Substitutions in an antibody Fv directed at YhbY

The target was the bacterial ribosome assembly RNA-binding protein YhbY: MDLTGKQRRVLRARAQRLKPLVIVGEAGVGDGVLEEIRRCLAHHQLIKVRVNAADRAQREALIERIRTATDAELIARVGHVATLFRANPKRPPIPLG

The starting heavy and light variable domains were: VH: QVQLKQSGPGLVQPSQSLSITCTVSGFSLTGYLIHWVRQSPGKGLEWLGLIYNDEFIQYSPAFISRLSISEDNSKSQVFFKMNSLQADDTAIYFCARDDRWSGIDGMDYWGQGTSVTVSS VL: DIVMTQSQKFMSTTVGDRVSITCKASQNVIFFLAWYQQKPGQSPKLLIYSASNRFTGVPDRFTGSGSGTDFTLTISNMQSEDLADYFCQQDGDDDIITFGGGTKLEIK

Modelled complex:
């Protein structure tokens, strides 16, 4: 489902007080870490992931891999922290405004 | 000052319906999940279902065929109805709030419970 | 359904003891686990959410730990008001919430 600019702003505002639930180390993302991220998205729908990488290019590549592999929307990226969203129709919908 | 107050009959005949009203105060129903959970000596705590904003309702698979949850936000009330009660439905029935979107992953405030006996 | 097992139904204790209550999930629930306290005649009260986060007003002597399938609630410096039933609860399954069978703390 495509998010509107207004909905993205609501999600960014909700994310401000969240802490990262998952930390991705410099070794990258394995299947176990990706599955953990998918489970966190399914449960919370809006999460933060801290991505520790050797440099910015590697960090951006890891974030893109995470986004693609989890089929999530990238709501924000601030420093090492990516904010991801994925609606879960089996759970109560996160308020979008 | 968050409160959930429950009302409803305490004695129900077999095959009849149970209706419980959960009236909330200290918060608006809008934006909060309300769960229903029962407790019996033989089965312990059992989750029955939830409602969110009168538009999203989820029932436990074991109860989906006979359970109905609804709400009236203007009256701050959540309604629980279960049909075709049998003796093993004898339990204490609770409503409980879930403030999930604030980051709390749990049922943070519970009603006082409604003790329900299904007479034989 | 994810079955939550609390293998000890009763635990004997005294004031001042350190008590550990265990909870095992039949499937990986990551950290989507809560702990509740229930005293006789009362409704459950939330103690711990997300495996290790104390709910507002819960004393520091209550500590939740674990992830995946194995979880522990630890009560350090046990107090008389801590004598109660304790239940774990998983919310890692999209279809159903399930509870452990409970652990009752009793006076030794």

The site on the target included a helical stretch from E36 to H44 and a basic, proline-rich loop from N88 to P95. Numbering is sequential along each chain, not by antibody convention. All structures and binding outcomes here were predicted computationally, not measured.

The first step changed light-chain D to G at position 94, in CDR-L3. The aspartate hydrogen-bonded to target N88, touched K90 and formed a salt bridge with R91. Predicted affinity decreased sharply. No reliable pose emerged, perhaps because glycine removed the side chain and loosened the loop. The starting sequence remained the best design so far.

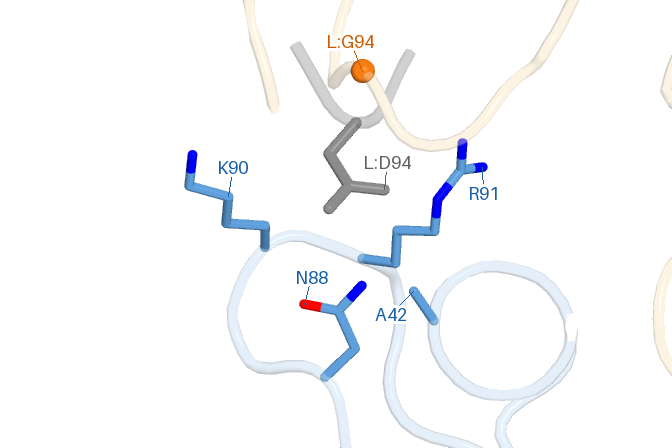
Light-chain D to G at position 94, overlaid on the earlier pose near target N88, K90 and R91, with old side chains gray, new orange and target residues blue. These views use one predicted model apiece and draw its polar contacts as dashes; the text goes by what most predictions agree on, which may be fewer bonds.

Next came heavy-chain W to F at position 101, in CDR-H3, where tryptophan lay against target P92, P93, I94 and P95. Predicted affinity was essentially unchanged, and the substitution was not kept. Phenylalanine covered the same residues, suggesting that a smaller ring sufficed.

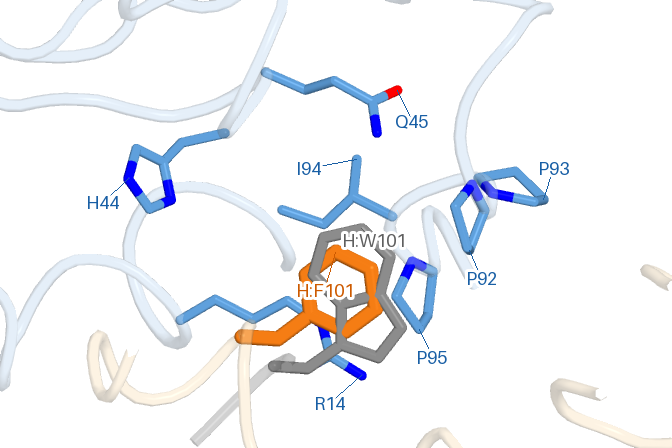
Heavy-chain W to F at position 101, with target P92 through P95.

Heavy-chain F to Y at position 56 altered a CDR-H2 ring resting on target K90 through P93. The variant was predicted to bind far more weakly and was discarded. It had no dependable pose, leaving the cost of the added hydroxyl unexplained.

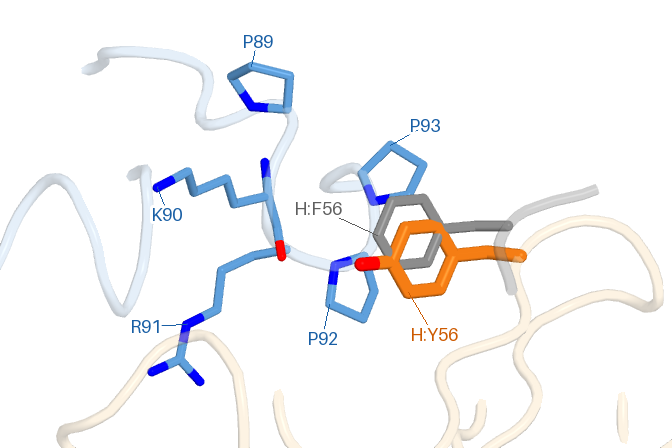
Heavy-chain F to Y at position 56, with target P89 through P93.

Light-chain D to L at position 94 replaced the aspartate contacting target N88, K90 and R91. Predicted affinity held about level, so aspartate stayed. Leucine packed against target A42 and R91, possibly offsetting the lost polar bonds, while heavy-chain D105 lost touch with target H43.

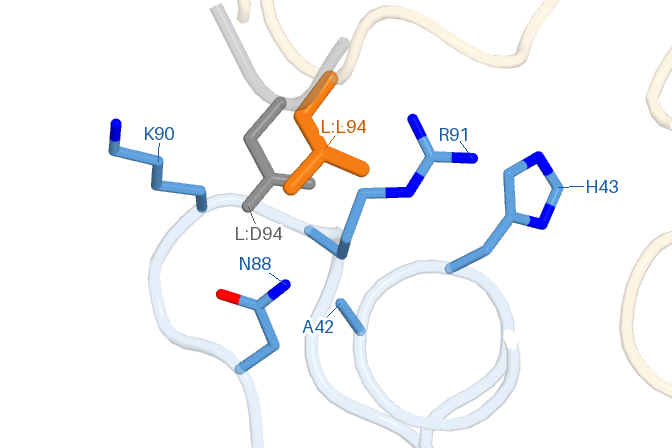
Light-chain D to L at position 94, with target A42, N88 and R91.

One step combined heavy-chain G to E at position 31, in CDR-H1, with heavy-chain W to F at position 101. The glycine had no consistent contact, and the tryptophan covered target P92 through P95. Predicted affinity increased, making this the best design so far. Heavy-chain E31 formed a salt bridge with target R14, and the phenylalanine preserved the packing. Since phenylalanine alone had been neutral, the new charge pair probably supplied the gain.

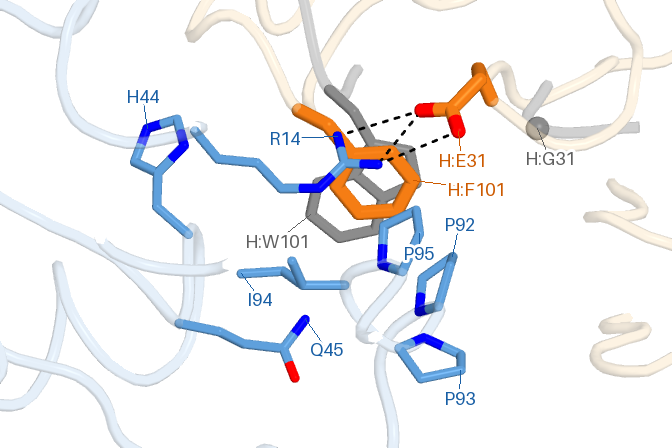
Heavy-chain G to E at position 31 and W to F at position 101, with target R14 and P92 through P95.

Heavy-chain Y to R at position 52, in CDR-H2, was paired with heavy-chain R to G at position 100, in CDR-H3. The tyrosine touched target P92, P93 and P95, and the original arginine sat near the like-charged target R91. The modelled interface deteriorated greatly, and both were dropped. The new arginine hydrogen-bonded to the target P93 backbone, glycine made no lasting contact, and heavy-chain positions 52 and 101 both lost target P92. Poorer proline packing may have mattered, but neither substitution was tested alone.

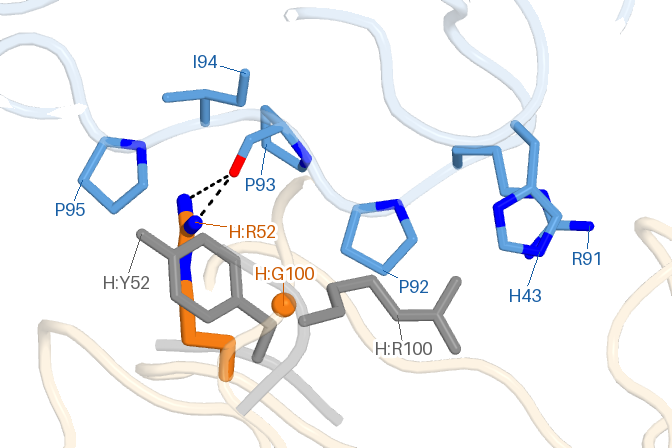
Heavy-chain Y to R at position 52 and R to G at position 100, with target R91 through P95.

Light-chain F to R at position 32 changed a CDR-L1 residue lying against target R39, C40 and H43. This was predicted to impair binding severely and was rejected. No convincing pose was found; a positive charge plausibly fitted badly beside target R39.

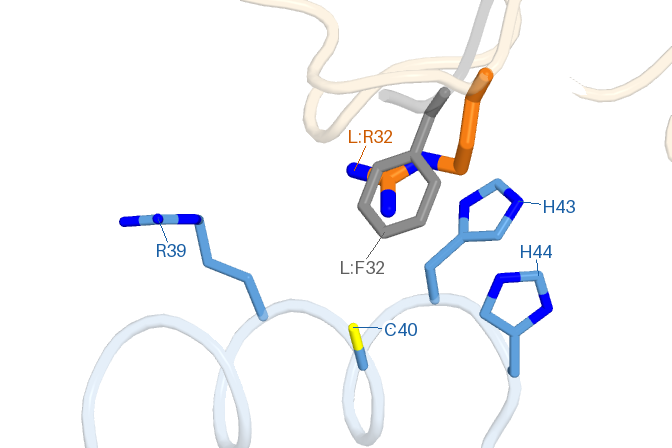
Light-chain F to R at position 32, with target R39, C40 and H43.

The next step made heavy-chain Y to W at position 52 and F to L at position 56, whose original rings together covered target K90 through P93 and P95. Predicted affinity was much lower, and neither was kept. Without a trustworthy pose, the effects of enlarging one ring and removing the other could not be separated.

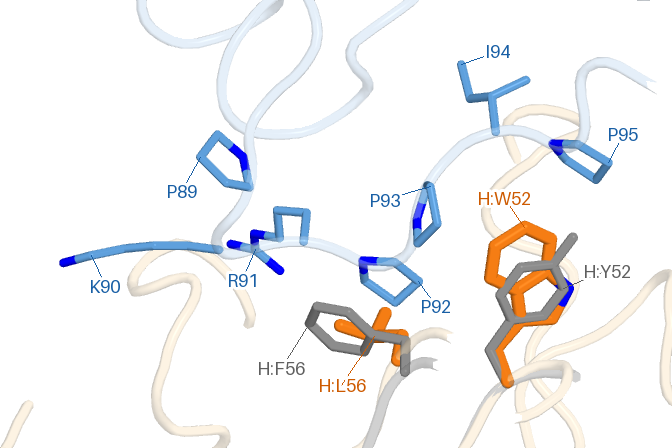
Heavy-chain Y to W at position 52 and F to L at position 56, overlaid on the earlier pose near target P89 through P95.

Heavy-chain F to Q at position 56 put an amide in place of the ring on target K90 through P93. Predicted affinity decreased steeply, so phenylalanine stayed. The pose was uncertain, but a flexible polar side chain probably could not replace a flat face against prolines.

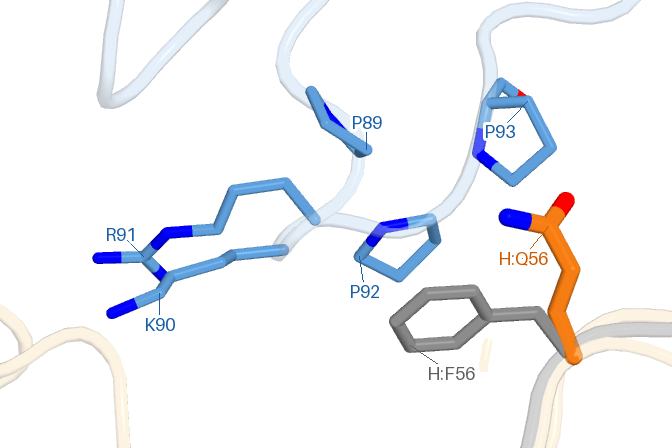
Heavy-chain F to Q at position 56, overlaid on the earlier pose near target P89 through P93.

Light-chain D to T at position 91, in CDR-L3, replaced a residue with backbone hydrogen bonds to target H43 and R91, packing against H43 and a salt bridge to R91. The variant was predicted to bind more weakly and was set aside. Threonine kept only the packing, and light-chain D94 also lost its salt bridge. Light-chain D93 gained one with target R39, apparently too little to compensate.

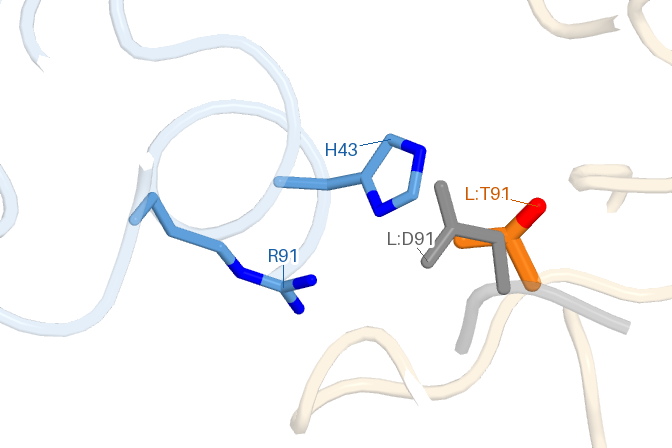
Light-chain D to T at position 91, with target H43 and R91.

Light-chain D to I at position 94 again replaced the aspartate beside target N88, K90 and R91. Predicted affinity hardly moved, and isoleucine was not adopted. It lay against target K90 and R91, suggesting that nonpolar packing could stand in for the charge pair.

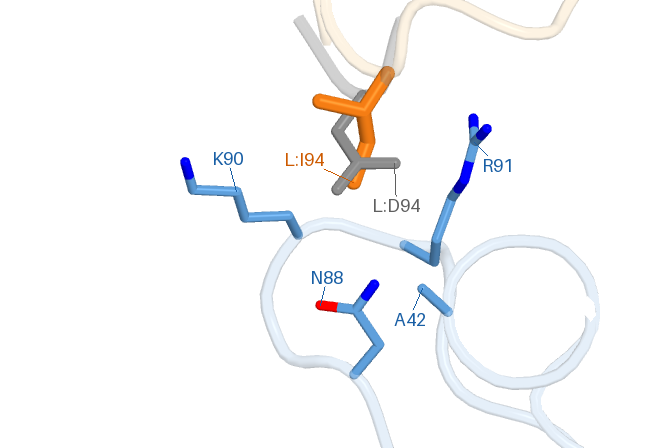
Light-chain D to I at position 94, with target N88, K90 and R91.

Heavy-chain L to F at position 33, in CDR-H1, accompanied light-chain N to Y at position 28, in CDR-L1. The leucine touched target P92, and the asparagine shared a backbone hydrogen bond with target R39. The pair was predicted to impair binding greatly and was discarded. No reliable pose showed whether either larger side chain was responsible.

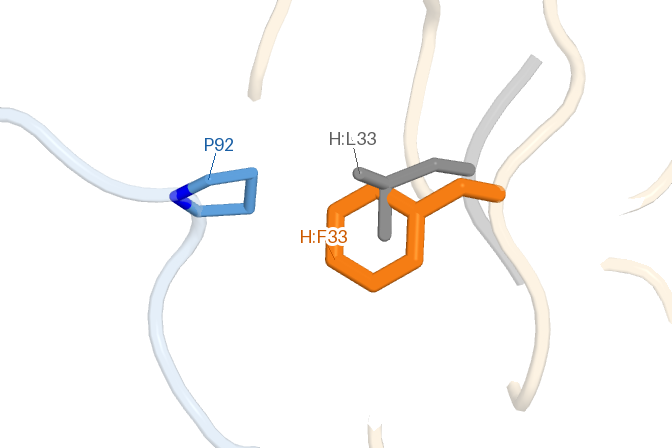
Heavy-chain L to F at position 33, with target P92.

Heavy-chain G to E at position 103, in CDR-H3, came with light-chain D to R at position 94. The glycine grazed target L18 and H44, and the aspartate contacted target N88, K90 and R91. The modelled interface deteriorated, so neither was retained. Glutamate reached target L18, K19 and L21 and hydrogen-bonded to the K19 backbone, but arginine found no stable partner. Repulsion from the basic loop was one possible cause; another was heavy-chain D105 losing target H43 and H44.

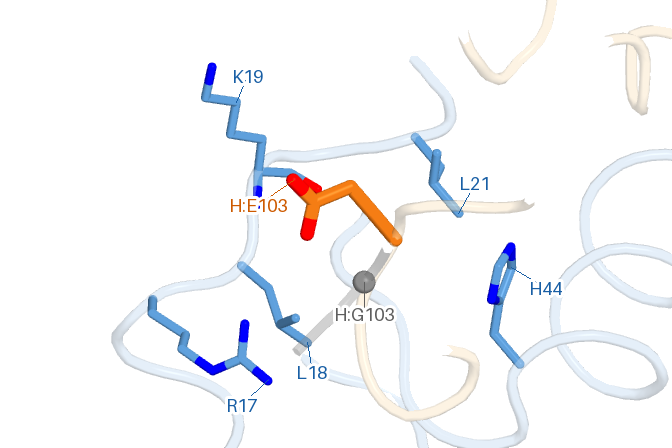
Heavy-chain G to E at position 103, with target L18, K19 and L21.

Light-chain D to L at position 94 was then tried alongside the retained heavy-chain E31 and F101, again replacing contacts with target N88, K90 and R91. Predicted affinity was higher, and this became the best design so far. Leucine now touched target H43 as well as A42 and R91, while light-chain D91 and heavy-chain D105 gained hydrogen bonds to target H43 and H44, respectively. A closer fit against the helix may explain why a previously neutral substitution helped here.

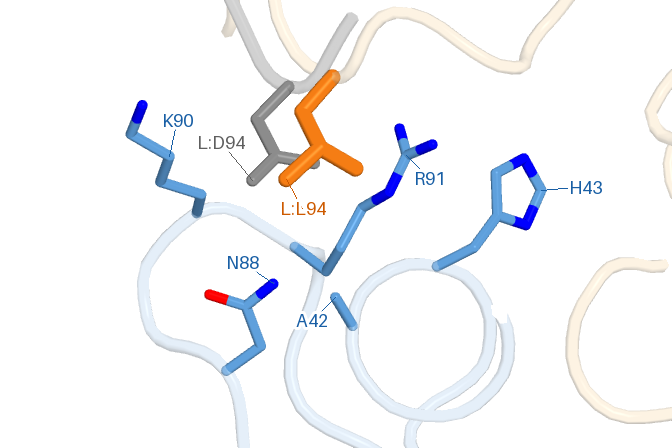
Light-chain D to L at position 94, with target A42, H43 and R91.

Heavy-chain F to K at position 56 revisited the ring covering target K90 through P93. Predicted affinity decreased, and lysine was rejected. It hydrogen-bonded to the target P89 backbone but packed only against P92, probably a poor exchange for the ring's broad contact.

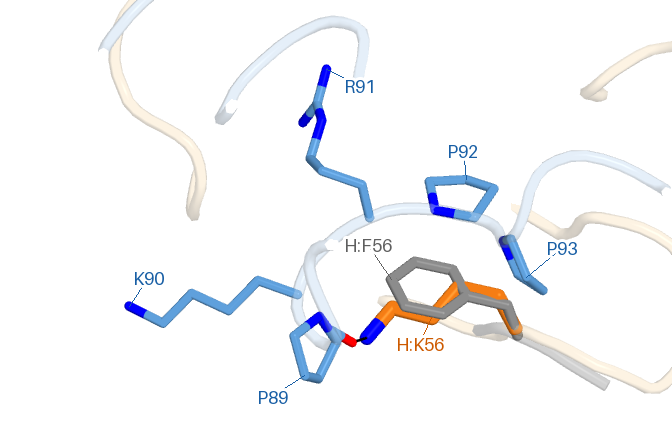
Heavy-chain F to K at position 56, with target P89 through P93.

Heavy-chain F to R at position 101 replaced the ring over target P92 through P95. The variant was predicted to bind much more weakly and was dropped. Arginine lost that packing and sat near target R14, likely adding repulsion.

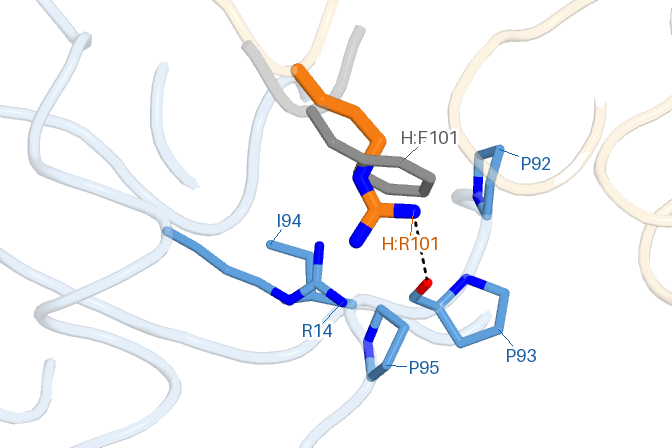
Heavy-chain F to R at position 101, with target R14 and P92 through P95.

Light-chain F to W at position 31, in CDR-L1, was combined with light-chain Y to T at position 49, in the framework. The phenylalanine contacted target L21, V22, E36 and C40, and the tyrosine brushed target K19. Predicted affinity was far lower, so both were discarded. Tryptophan retained only target L21 and C40, and threonine had no steady contact. Either loss could have contributed.

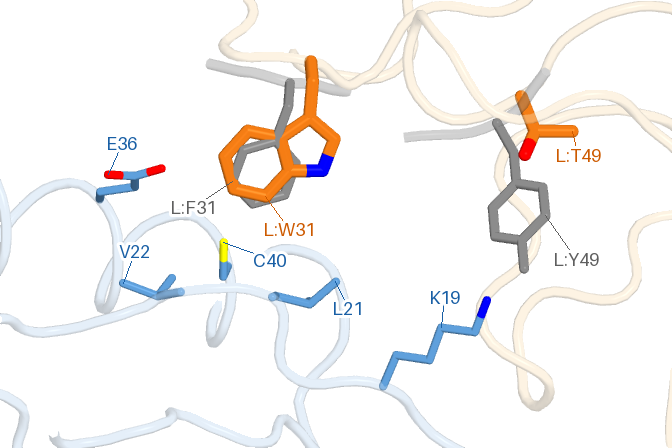
Light-chain F to W at position 31 and Y to T at position 49, with target K19, L21, V22, E36 and C40.

Heavy-chain R to Y at position 100 replaced the positive charge near target R91. This was predicted to improve binding greatly and was kept. Tyrosine packed against target H43, H44, R91 and P92 and hydrogen-bonded to Q45 and the H43 backbone. It probably both relieved repulsion and filled the space between helix and loop.

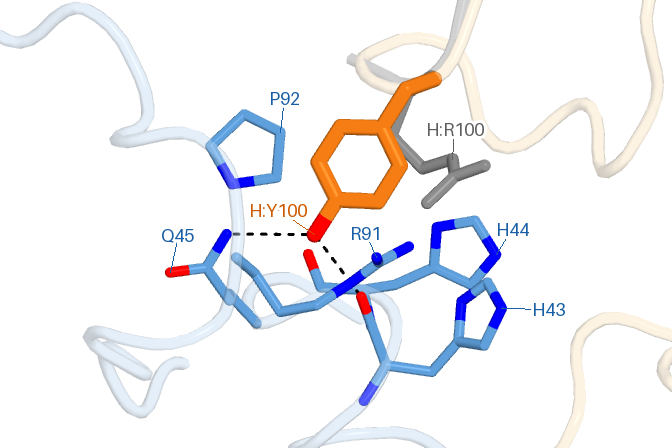
Heavy-chain R to Y at position 100, with target H43, H44, Q45, R91 and P92.

The best design overall carried heavy-chain E31, Y100 and F101 and light-chain L94. Its modelled interface was confident, and its predicted affinity was far higher than at the start.

Its sequences were: VH: QVQLKQSGPGLVQPSQSLSITCTVSGFSLTEYLIHWVRQSPGKGLEWLGLIYNDEFIQYSPAFISRLSISEDNSKSQVFFKMNSLQADDTAIYFCARDDYFSGIDGMDYWGQGTSVTVSS VL: DIVMTQSQKFMSTTVGDRVSITCKASQNVIFFLAWYQQKPGQSPKLLIYSASNRFTGVPDRFTGSGSGTDFTLTISNMQSEDLADYFCQQDGDLDIITFGGGTKLEIK

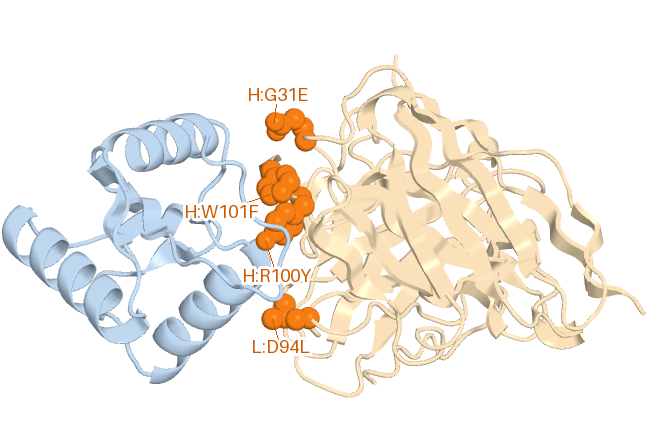
The final complex, with the target pale blue, the binder pale orange and substituted side chains as orange spheres.

The predictions favored aromatic rings against the target's proline-rich loop: phenylalanine at heavy-chain 56, phenylalanine or tryptophan at heavy-chain 101, and tyrosine at heavy-chain 100, bridging to the helix. Light-chain F32 suited the helix, and leucine at light-chain 94 suited target A42, H43 and R91. Acidic residues were favored at heavy-chain 31, facing target R14, and light-chain 91, beside target H43. Heavy-chain L33 and Y52 and light-chain F31 also supported the interface, though they were changed only in paired substitutions. The predictions argued against positive charges near target R14, R39 or the basic loop, glycine at light-chain 94, and even an added hydroxyl at heavy-chain 56.